# A minibinder for a bacterial GST N-terminal domain-containing protein

The target is a bacterial GST N-terminal domain-containing protein. Its binding site combines a helical surface, bearing a tryptophan and acidic side chains, with neighbouring loops, one of which presents a phenylalanine. All structures and binding outcomes here come from computation, not measurement.

Target sequence: MSNVIVYTLRNCPTCDVARAALRERGIEFEERRVDENEEWWEEALKYAFTVPIIIWDEDDVEVGWEGDHG

Starting binder, 94 residues: SKIERLQKEIERDNEDMESEIVRQIGLSKKEESRFSKRIQSKLSRLKSLIEELEEEVKGSSGEALAELAAIKKRFSALAMYFLMLMNMNANLNQ

A model of the two together, with the target as the first chain:
């Protein structure tokens, strides 16, 4: 789980829930706030138009968290 | 030409979507879900048109490539606007 990437947005309730859940499970992750870096948003747009976007492994992408987004 | 047709279709879709998104502030959670799905479908179609344009201009002049870059930047901004609006609605509907 050392390479988990999470694309998020400032003031995103679903992102807050996802972050808290990952921390509770002890999963290390790199957070990429798409509103702070245009290149991260361009990366995220390859996967979806909403956040959170979680890259669990190189080939395992989850869009949203438990059926929610934003 | 095909390039010109794609450019015009992309421009029209951007303008239509910008208008539609602005009108949807303050939706309930159920209404927001329908709106979100509709806009995401339109963004997916627009993304596909841009990808088709990119393939058509591969190896072209710097002017055509600069126009493609501007189109991609506008799409990125539109998608970010949509994301921020959906995030605002999510906060209102907590």
């Amino acid at each position: 789980m050392s390479n988990v990437i999470v694309y998020t947005l400032r003031n995103c309730p679903t992102c807050d829930v996802a972050r808290a859940a990952l921390r509770e499970r002890g999963i290390e992750f790199e957070e990429r706030r798409v509103d702070e870096n245009e290149e991260w948003w361009e990366e995220a747009l390859k996967y979806a138009f909403t956040v959170p976007i979680i890259i669990w492994d190189e080939d395992d992408v989850e869009v949203g968290w438990e059926g929610d987004h934003g | 030409s095909k390039i010109e047709r794609l450019q015009k279709e992309i421009e029209r879709d951007n303008e239509d979507m910008e208008s539609e998104i602005v009108r949807q502030i303050g939706l309930s959670k159920k209404e927001e879900s329908r709106f979100s799905k509709r806009i995401q479908s339109k963004l997916s179609r627009l993304k596909s048109l841009i990808e088709e344009l990119e393939e058509e201009v591969k190896g072209s002049s710097g002017e055509a490539l600069a126009e493609l870059a501007a189109i991609k930047k506008r799409f990125s901004a539109l998608a970010m606007y949509f994301l921020m609006l959906m995030n605002m609605n999510a906060n209102l509907n907590q």

At the start, binder Q40, L43, S44 and K47 on helix 2 join F75 and F82 on helix 3 around target F49. Helix 3 also runs past target E38, W41 and L45 to the stretch from L9 to P13. Each step modifies the best design so far and is judged against it, and replacements carry forward only when they improve on it.

## Helix 3 along target W41 and F49

In step 1, according to the structural model, F75V+A79I greatly decreases binding. Binder F75 originally rests against target F49, and A79 against target W41 and L45. The variant cannot be placed reliably, so its contacts are unknown. Losing an aromatic ring or crowding the alanine's position could each be responsible.

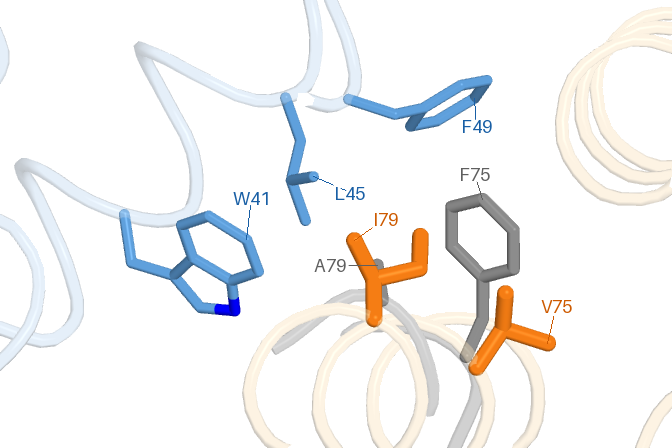
Binder A79I and F75V near target W41, L45 and F49, with old side chains gray, new ones orange and target residues blue. Throughout, dashed lines are the polar contacts of just the one model drawn; the text goes by what most predictions agree on, which may be fewer bonds.

Step 2 makes F75I+Q94L, whose predicted effect is to reduce binding sharply. Binder F75 meets target F49 beforehand, while terminal Q94 lies against target P13. No dependable complex emerges. Both aliphatic substitutes for F75 fare poorly, suggesting that the ring matters, though neither is tested alone.

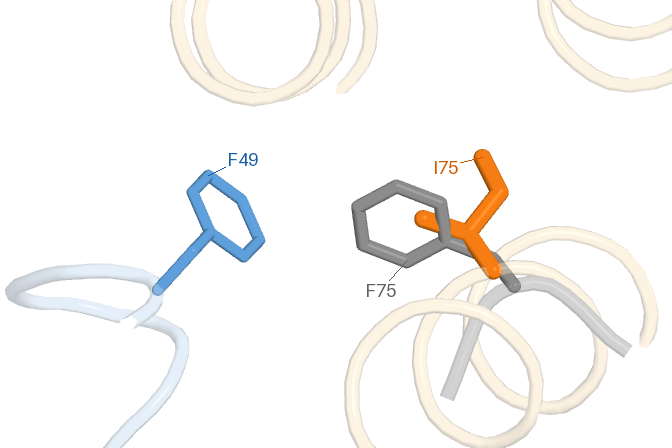
Binder F75I beside target F49.

Following S76K+L83M in step 3, the target is expected to be bound far more weakly. Binder S76 has a backbone hydrogen bond with target W41; lysine instead forms salt bridges with target E38 and E42 and touches L45. At binder position 83, methionine keeps target W41 and T50 but trades L9 and V51 for F49. Binder A79 also loses target L45. The disturbed packing may outweigh the new charge pairs.

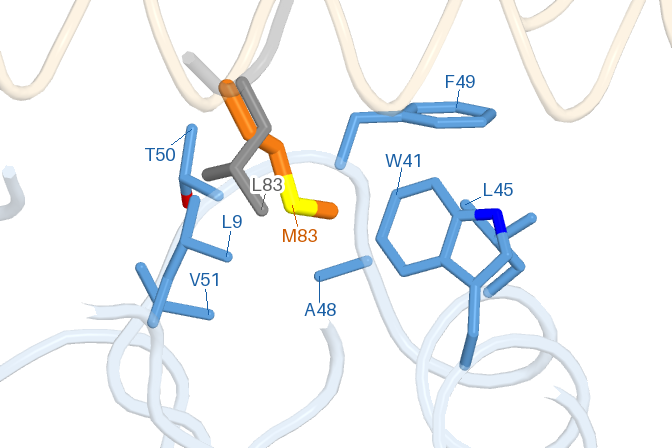
Binder L83M among target L9, W41, F49, T50 and V51.

Step 4 looks at S36T+M80E, and the prediction is much weaker binding. Binder S36 on helix 2 only grazes target H69, whereas M80 sits against target V34 and W41. The variant's placement is uncertain. Putting a carboxylate on that nonpolar patch seems the likelier cause, since burying a charge is costly.

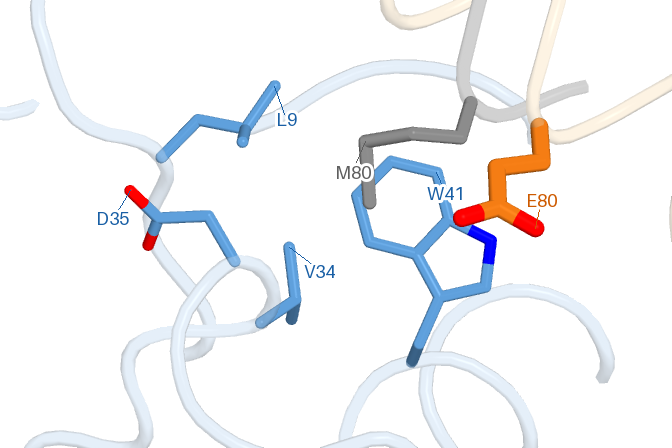
Binder M80E near target L9, V34, D35 and W41.

For Q40L+M80I in step 5, computed affinity declines steeply. Binder Q40 previously contacts target F49, and M80 target V34 and W41, but the model finds no convincing arrangement for the variant. Isoleucine branches close to the backbone, so it may lack the reach and flexibility that let methionine fit.

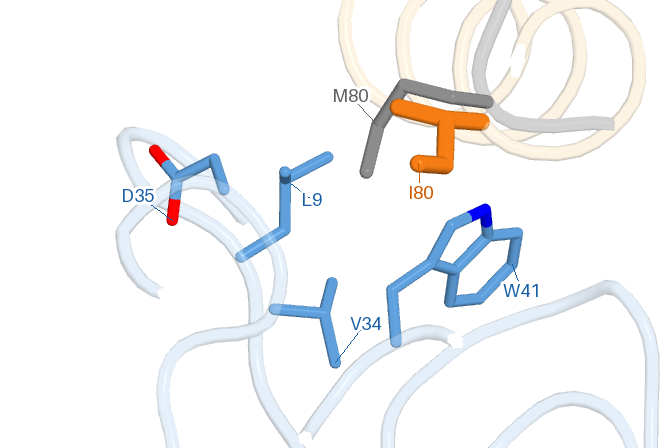
Binder M80I, laid onto the earlier design's pose, near target L9, V34, D35 and W41.

Modelled affinity following S76W+N91Y, step 6, decreases greatly. Binder W76 retains the backbone hydrogen bond with target W41 and adds contact with E42 and L45. Farther along helix 3, Y91 gives up asparagine's hydrogen bond to the target N11 backbone and scarcely reaches P13. Binder N87 also loses its bonds to the target R10 and N11 backbones, so the cost may lie at this loop.

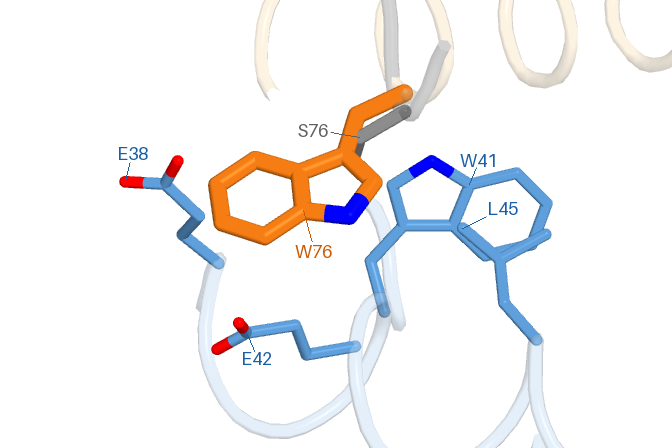
Binder S76W beside target E38, W41, E42 and L45.

In step 7, the model indicates that K73R+M80I decreases binding by a wide margin. Binder K73 on helix 3 starts in a salt bridge with target E38, and M80 on target V34 and W41. The new contacts cannot be trusted. Arginine preserves the charge, so suspicion falls on the recurring M80I, without proof.

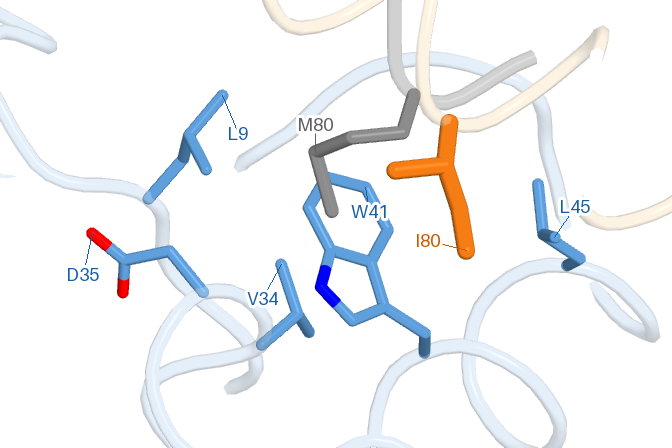
Binder M80I near target L9, V34, W41 and L45.

Step 8 makes S76R+L83A, whose predicted effect is to improve binding. Binder R76 keeps the backbone hydrogen bond with target W41, lies along E38, E42 and L45, and forms a salt bridge with E38. Its long chain and positive tip suit this partly nonpolar, partly acidic surface. Binder A83 surrenders most of leucine's packing, while M80 and M84 gain target L9, perhaps because the smaller residue lets the helix settle differently. Neither replacement can be credited alone, and both carry forward.

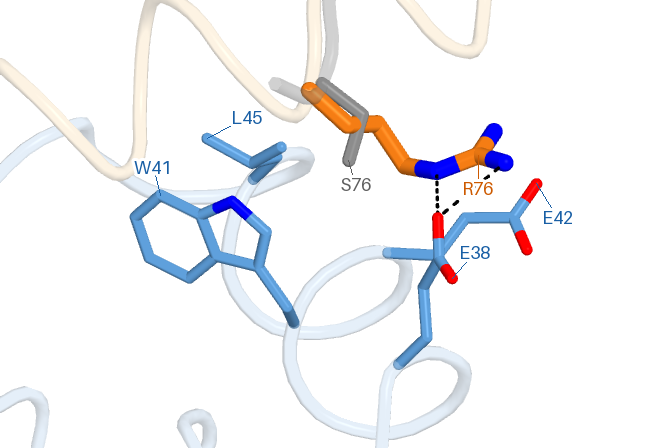
Binder S76R beside target E38, W41, E42 and L45.

## The target's acidic helix and the loop around N11

Following R76Q+A90L in step 9, the target is predicted to be bound less well. Binder Q76 keeps the bond with target W41 and contact with L45, but loses E38 and E42; binder K73 takes over the salt bridge. Near the end of helix 3, L90 touches target G70 but lacks alanine's contact with P13, which binder Q94 also loses. Either region could explain the decline.

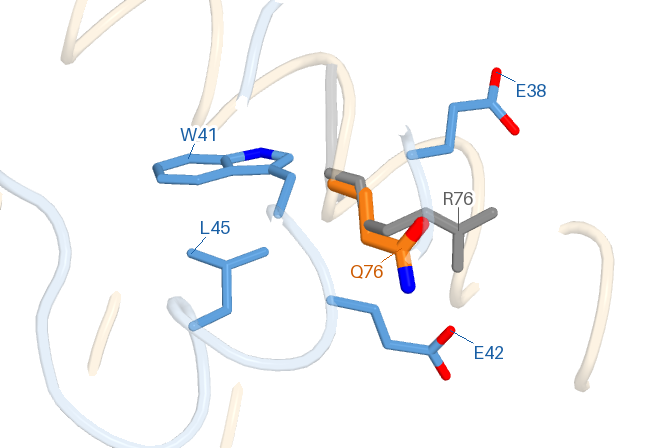
Binder R76Q beside target E38, W41, E42 and L45.

Step 10 examines K47T+N87L, and the predicted call is reduced binding. Binder T47 loses lysine's hydrogen bond to the target L45 backbone and only brushes F49. Binder L87 lies against target L9, C12 and G70, but cannot reproduce asparagine's bond to the R10 backbone. The added nonpolar surface apparently does not repay what is lost.

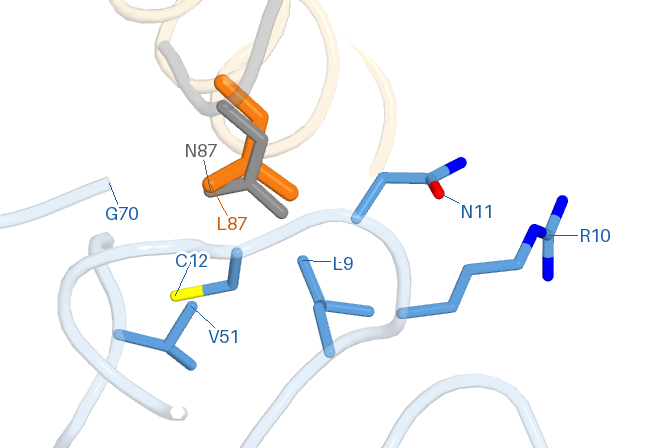
Binder N87L among target L9, R10, N11, C12 and G70.

For L43D+N87S in step 11, predicted affinity falls sharply. Binder L43 normally rests on target F49 while N87 bonds to the target R10 backbone. The variant has no reliable docking arrangement. Aspartate would place a charge against the aromatic ring, and serine may be too short to reach the loop.

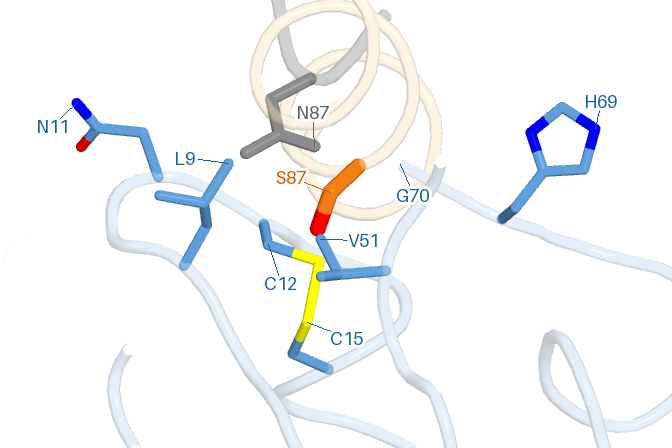
Binder N87S, laid onto the earlier design's pose, near target L9, N11, C12 and G70.

## The scaffold behind the interface

Computed affinity following D16E+I25G, step 12, increases greatly. Neither binder position 16 on helix 1 nor position 25 in a loop has a steady target contact, before or after. Binder K47 gains a hydrogen bond to the target K46 backbone and A90 loses target G70, shifts that do not explain so large a gain. Glycine might ease the turn between helices, but that is speculation. Both replacements carry forward.

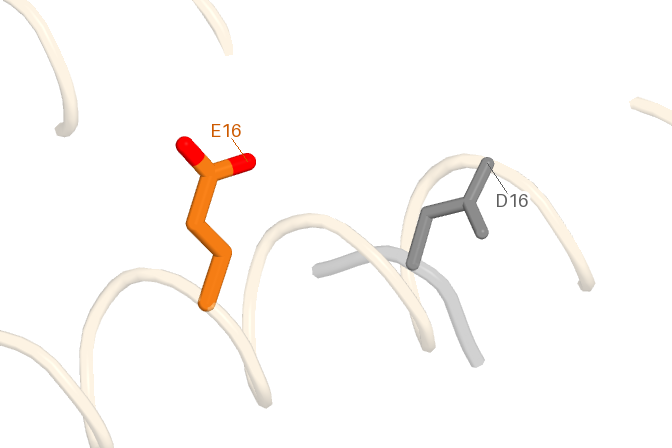
Binder D16E, with the old binder laid onto the new pose and no target residue close enough to draw.

In step 13, according to the model, G59D+M88A leaves binding essentially unaffected. Binder position 59 in a loop and position 88 on helix 3 make no lasting target contact in either form, which fits their tolerance. Binder A90 regains target G70, but the pair is not kept.

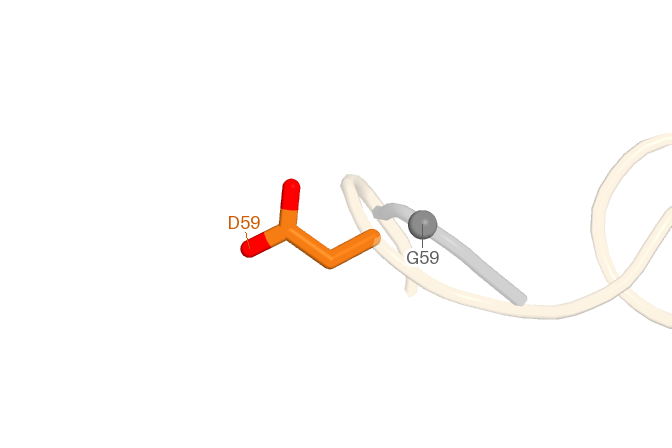
Binder G59D, with no target residue close enough to draw.

## The cradle around target F49 and its flanks

Step 14 makes F75V+F82E, whose computed effect is a severe reduction in binding. Both binder phenylalanines contact target F49, and F82 also meets target T50. Without them, the complex cannot be modelled with confidence. Shrinking one wall of this nonpolar cradle while charging another plausibly dismantles it.

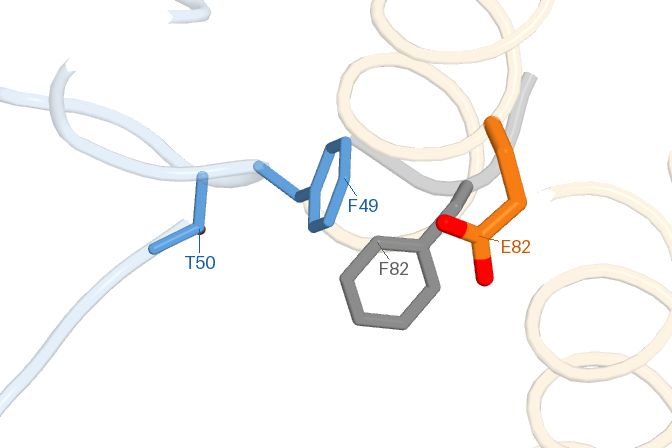
Binder F82E beside target F49 and T50.

Following R76L+F82V in step 15, the target is expected to be bound more weakly. Binder L76 still touches target E38, W41 and E42, but loses L45 and the salt bridge, which binder K73 again supplies. Binder V82 has no steady contact, and F75 also leaves target F49. New contacts from binder E32 and M86 to target H69 seem insufficient compensation.

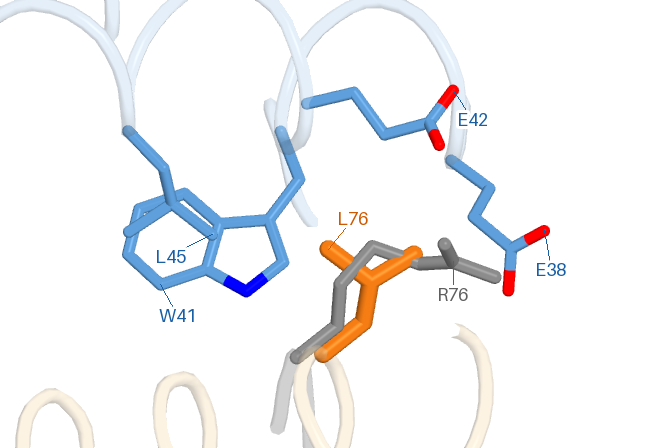
Binder R76L beside target E38, W41, E42 and L45.

Step 16 looks at K47V+N91L, and the prediction is little change in binding. Binder V47 exchanges hydrogen bonds to the target L45 and K46 backbones for contact with F49. Binder L91 loses the bond to the target N11 backbone but rests against N11 and P13. Nonpolar packing may substitute for these bonds, which hints that N87L is the costlier part of step 10. The pair is not kept.

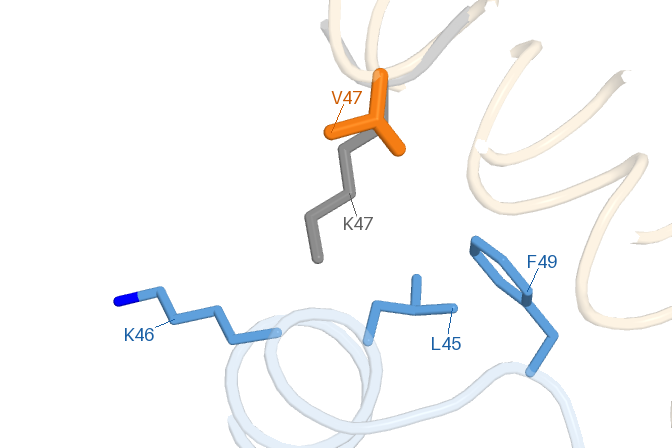
Binder K47V near target L45, K46 and F49.

For S44I+R76Y in step 17, modelled affinity holds steady. Binder I44 touches target F49 as serine does. Binder Y76 loses the salt bridge with target E38, but still covers E38, E42 and L45, keeps the bond with W41 and adds a hydrogen bond to E42. Positive charge therefore appears dispensable here. Neither replacement carries forward.

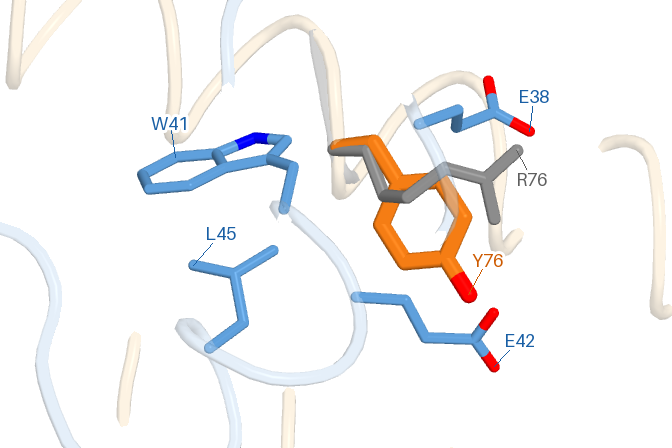
Binder R76Y beside target E38, W41, E42 and L45.

Predicted affinity following K29S+F82I, step 18, decreases. On helix 2, binder S29 loses lysine's salt bridge with target D68. Binder I82 only skims target F49, where phenylalanine covers both F49 and T50, and binder S44 also loses that ring. Every replacement of F82 accompanies a decline, suggesting a need for its broad side chain, although the missing salt bridge may contribute here.

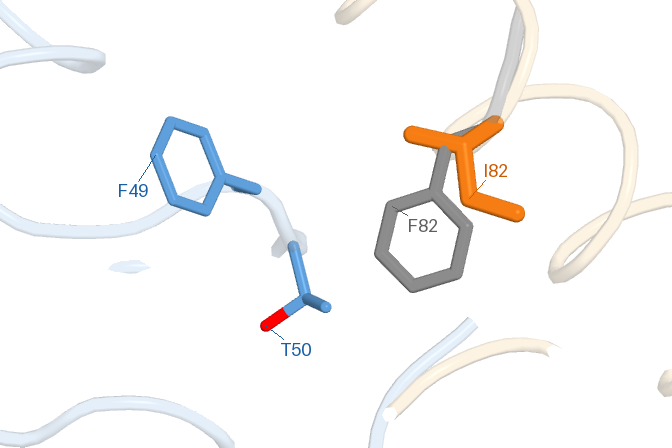
Binder F82I beside target F49 and T50.

In step 19, the model indicates that R76Y+N91I leaves binding about the same. Binder Y76 again trades its salt bridge for a hydrogen bond to target E42, while binder K73 pairs with target E38. Binder I91 lies against target N11 and P13, and binder N87 picks up the lost hydrogen bond to the target N11 backbone. Neighbours seem to compensate at both sites, and the pair is not kept.

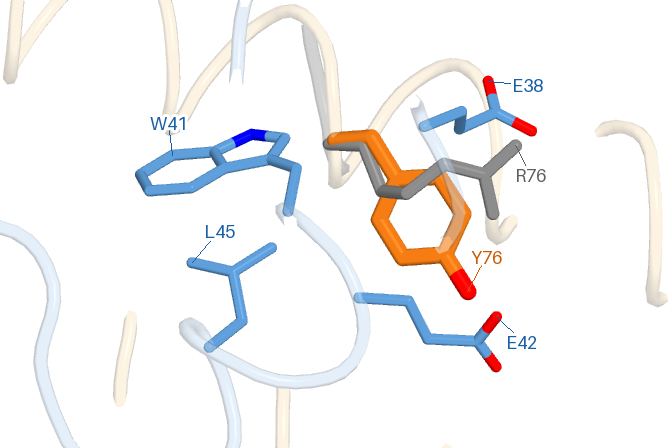
Binder R76Y with target E38, W41, E42 and L45.

## The whole interface

The best design overall comes from step 12 and carries D16E+I25G+S76R+L83A. It is predicted to bind far better than the starting binder, with a confidently modelled interface.

Final sequence: SKIERLQKEIERDNEEMESEIVRQGGLSKKEESRFSKRIQSKLSRLKSLIEELEEEVKGSSGEALAELAAIKKRFRALAMYFAMLMNMNANLNQ

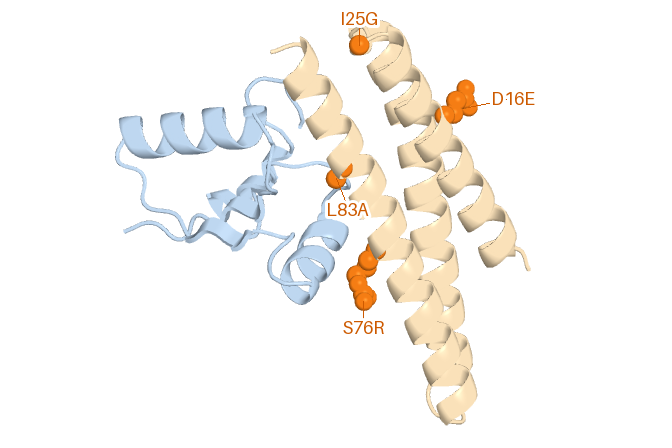
The final complex, with the target pale blue, the binder pale orange and side chains that differ from the start as orange spheres.

Because all replacements come in pairs, individual preferences remain inferences. The predictions favor a nonpolar cradle for target F49, with binder L43 and aromatic F75 and F82. Against target W41, they favor small A79 and flexible M80. At binder position 76, they favor a large side chain with a polar tip spanning target E38, E42 and L45: arginine, or about equally tyrosine, both in the company of A83.

At the target loop around R10 and N11, the predictions favor keeping binder N87 as a hydrogen-bonding partner for the backbone. Binder position 47 tolerates valine, and position 91 leucine or isoleucine, all of which retain packing. Binder E16 and G25 are favored together, although neither contacts the target steadily.

The predictions argue against acidic residues at binder positions 43, 80 and 82, against valine or isoleucine in place of the cradle's phenylalanines, and against isoleucine at 80. Added salt bridges or bulk appear to be a poor exchange when existing packing or hydrogen bonds to the target loop are lost with nothing to replace them.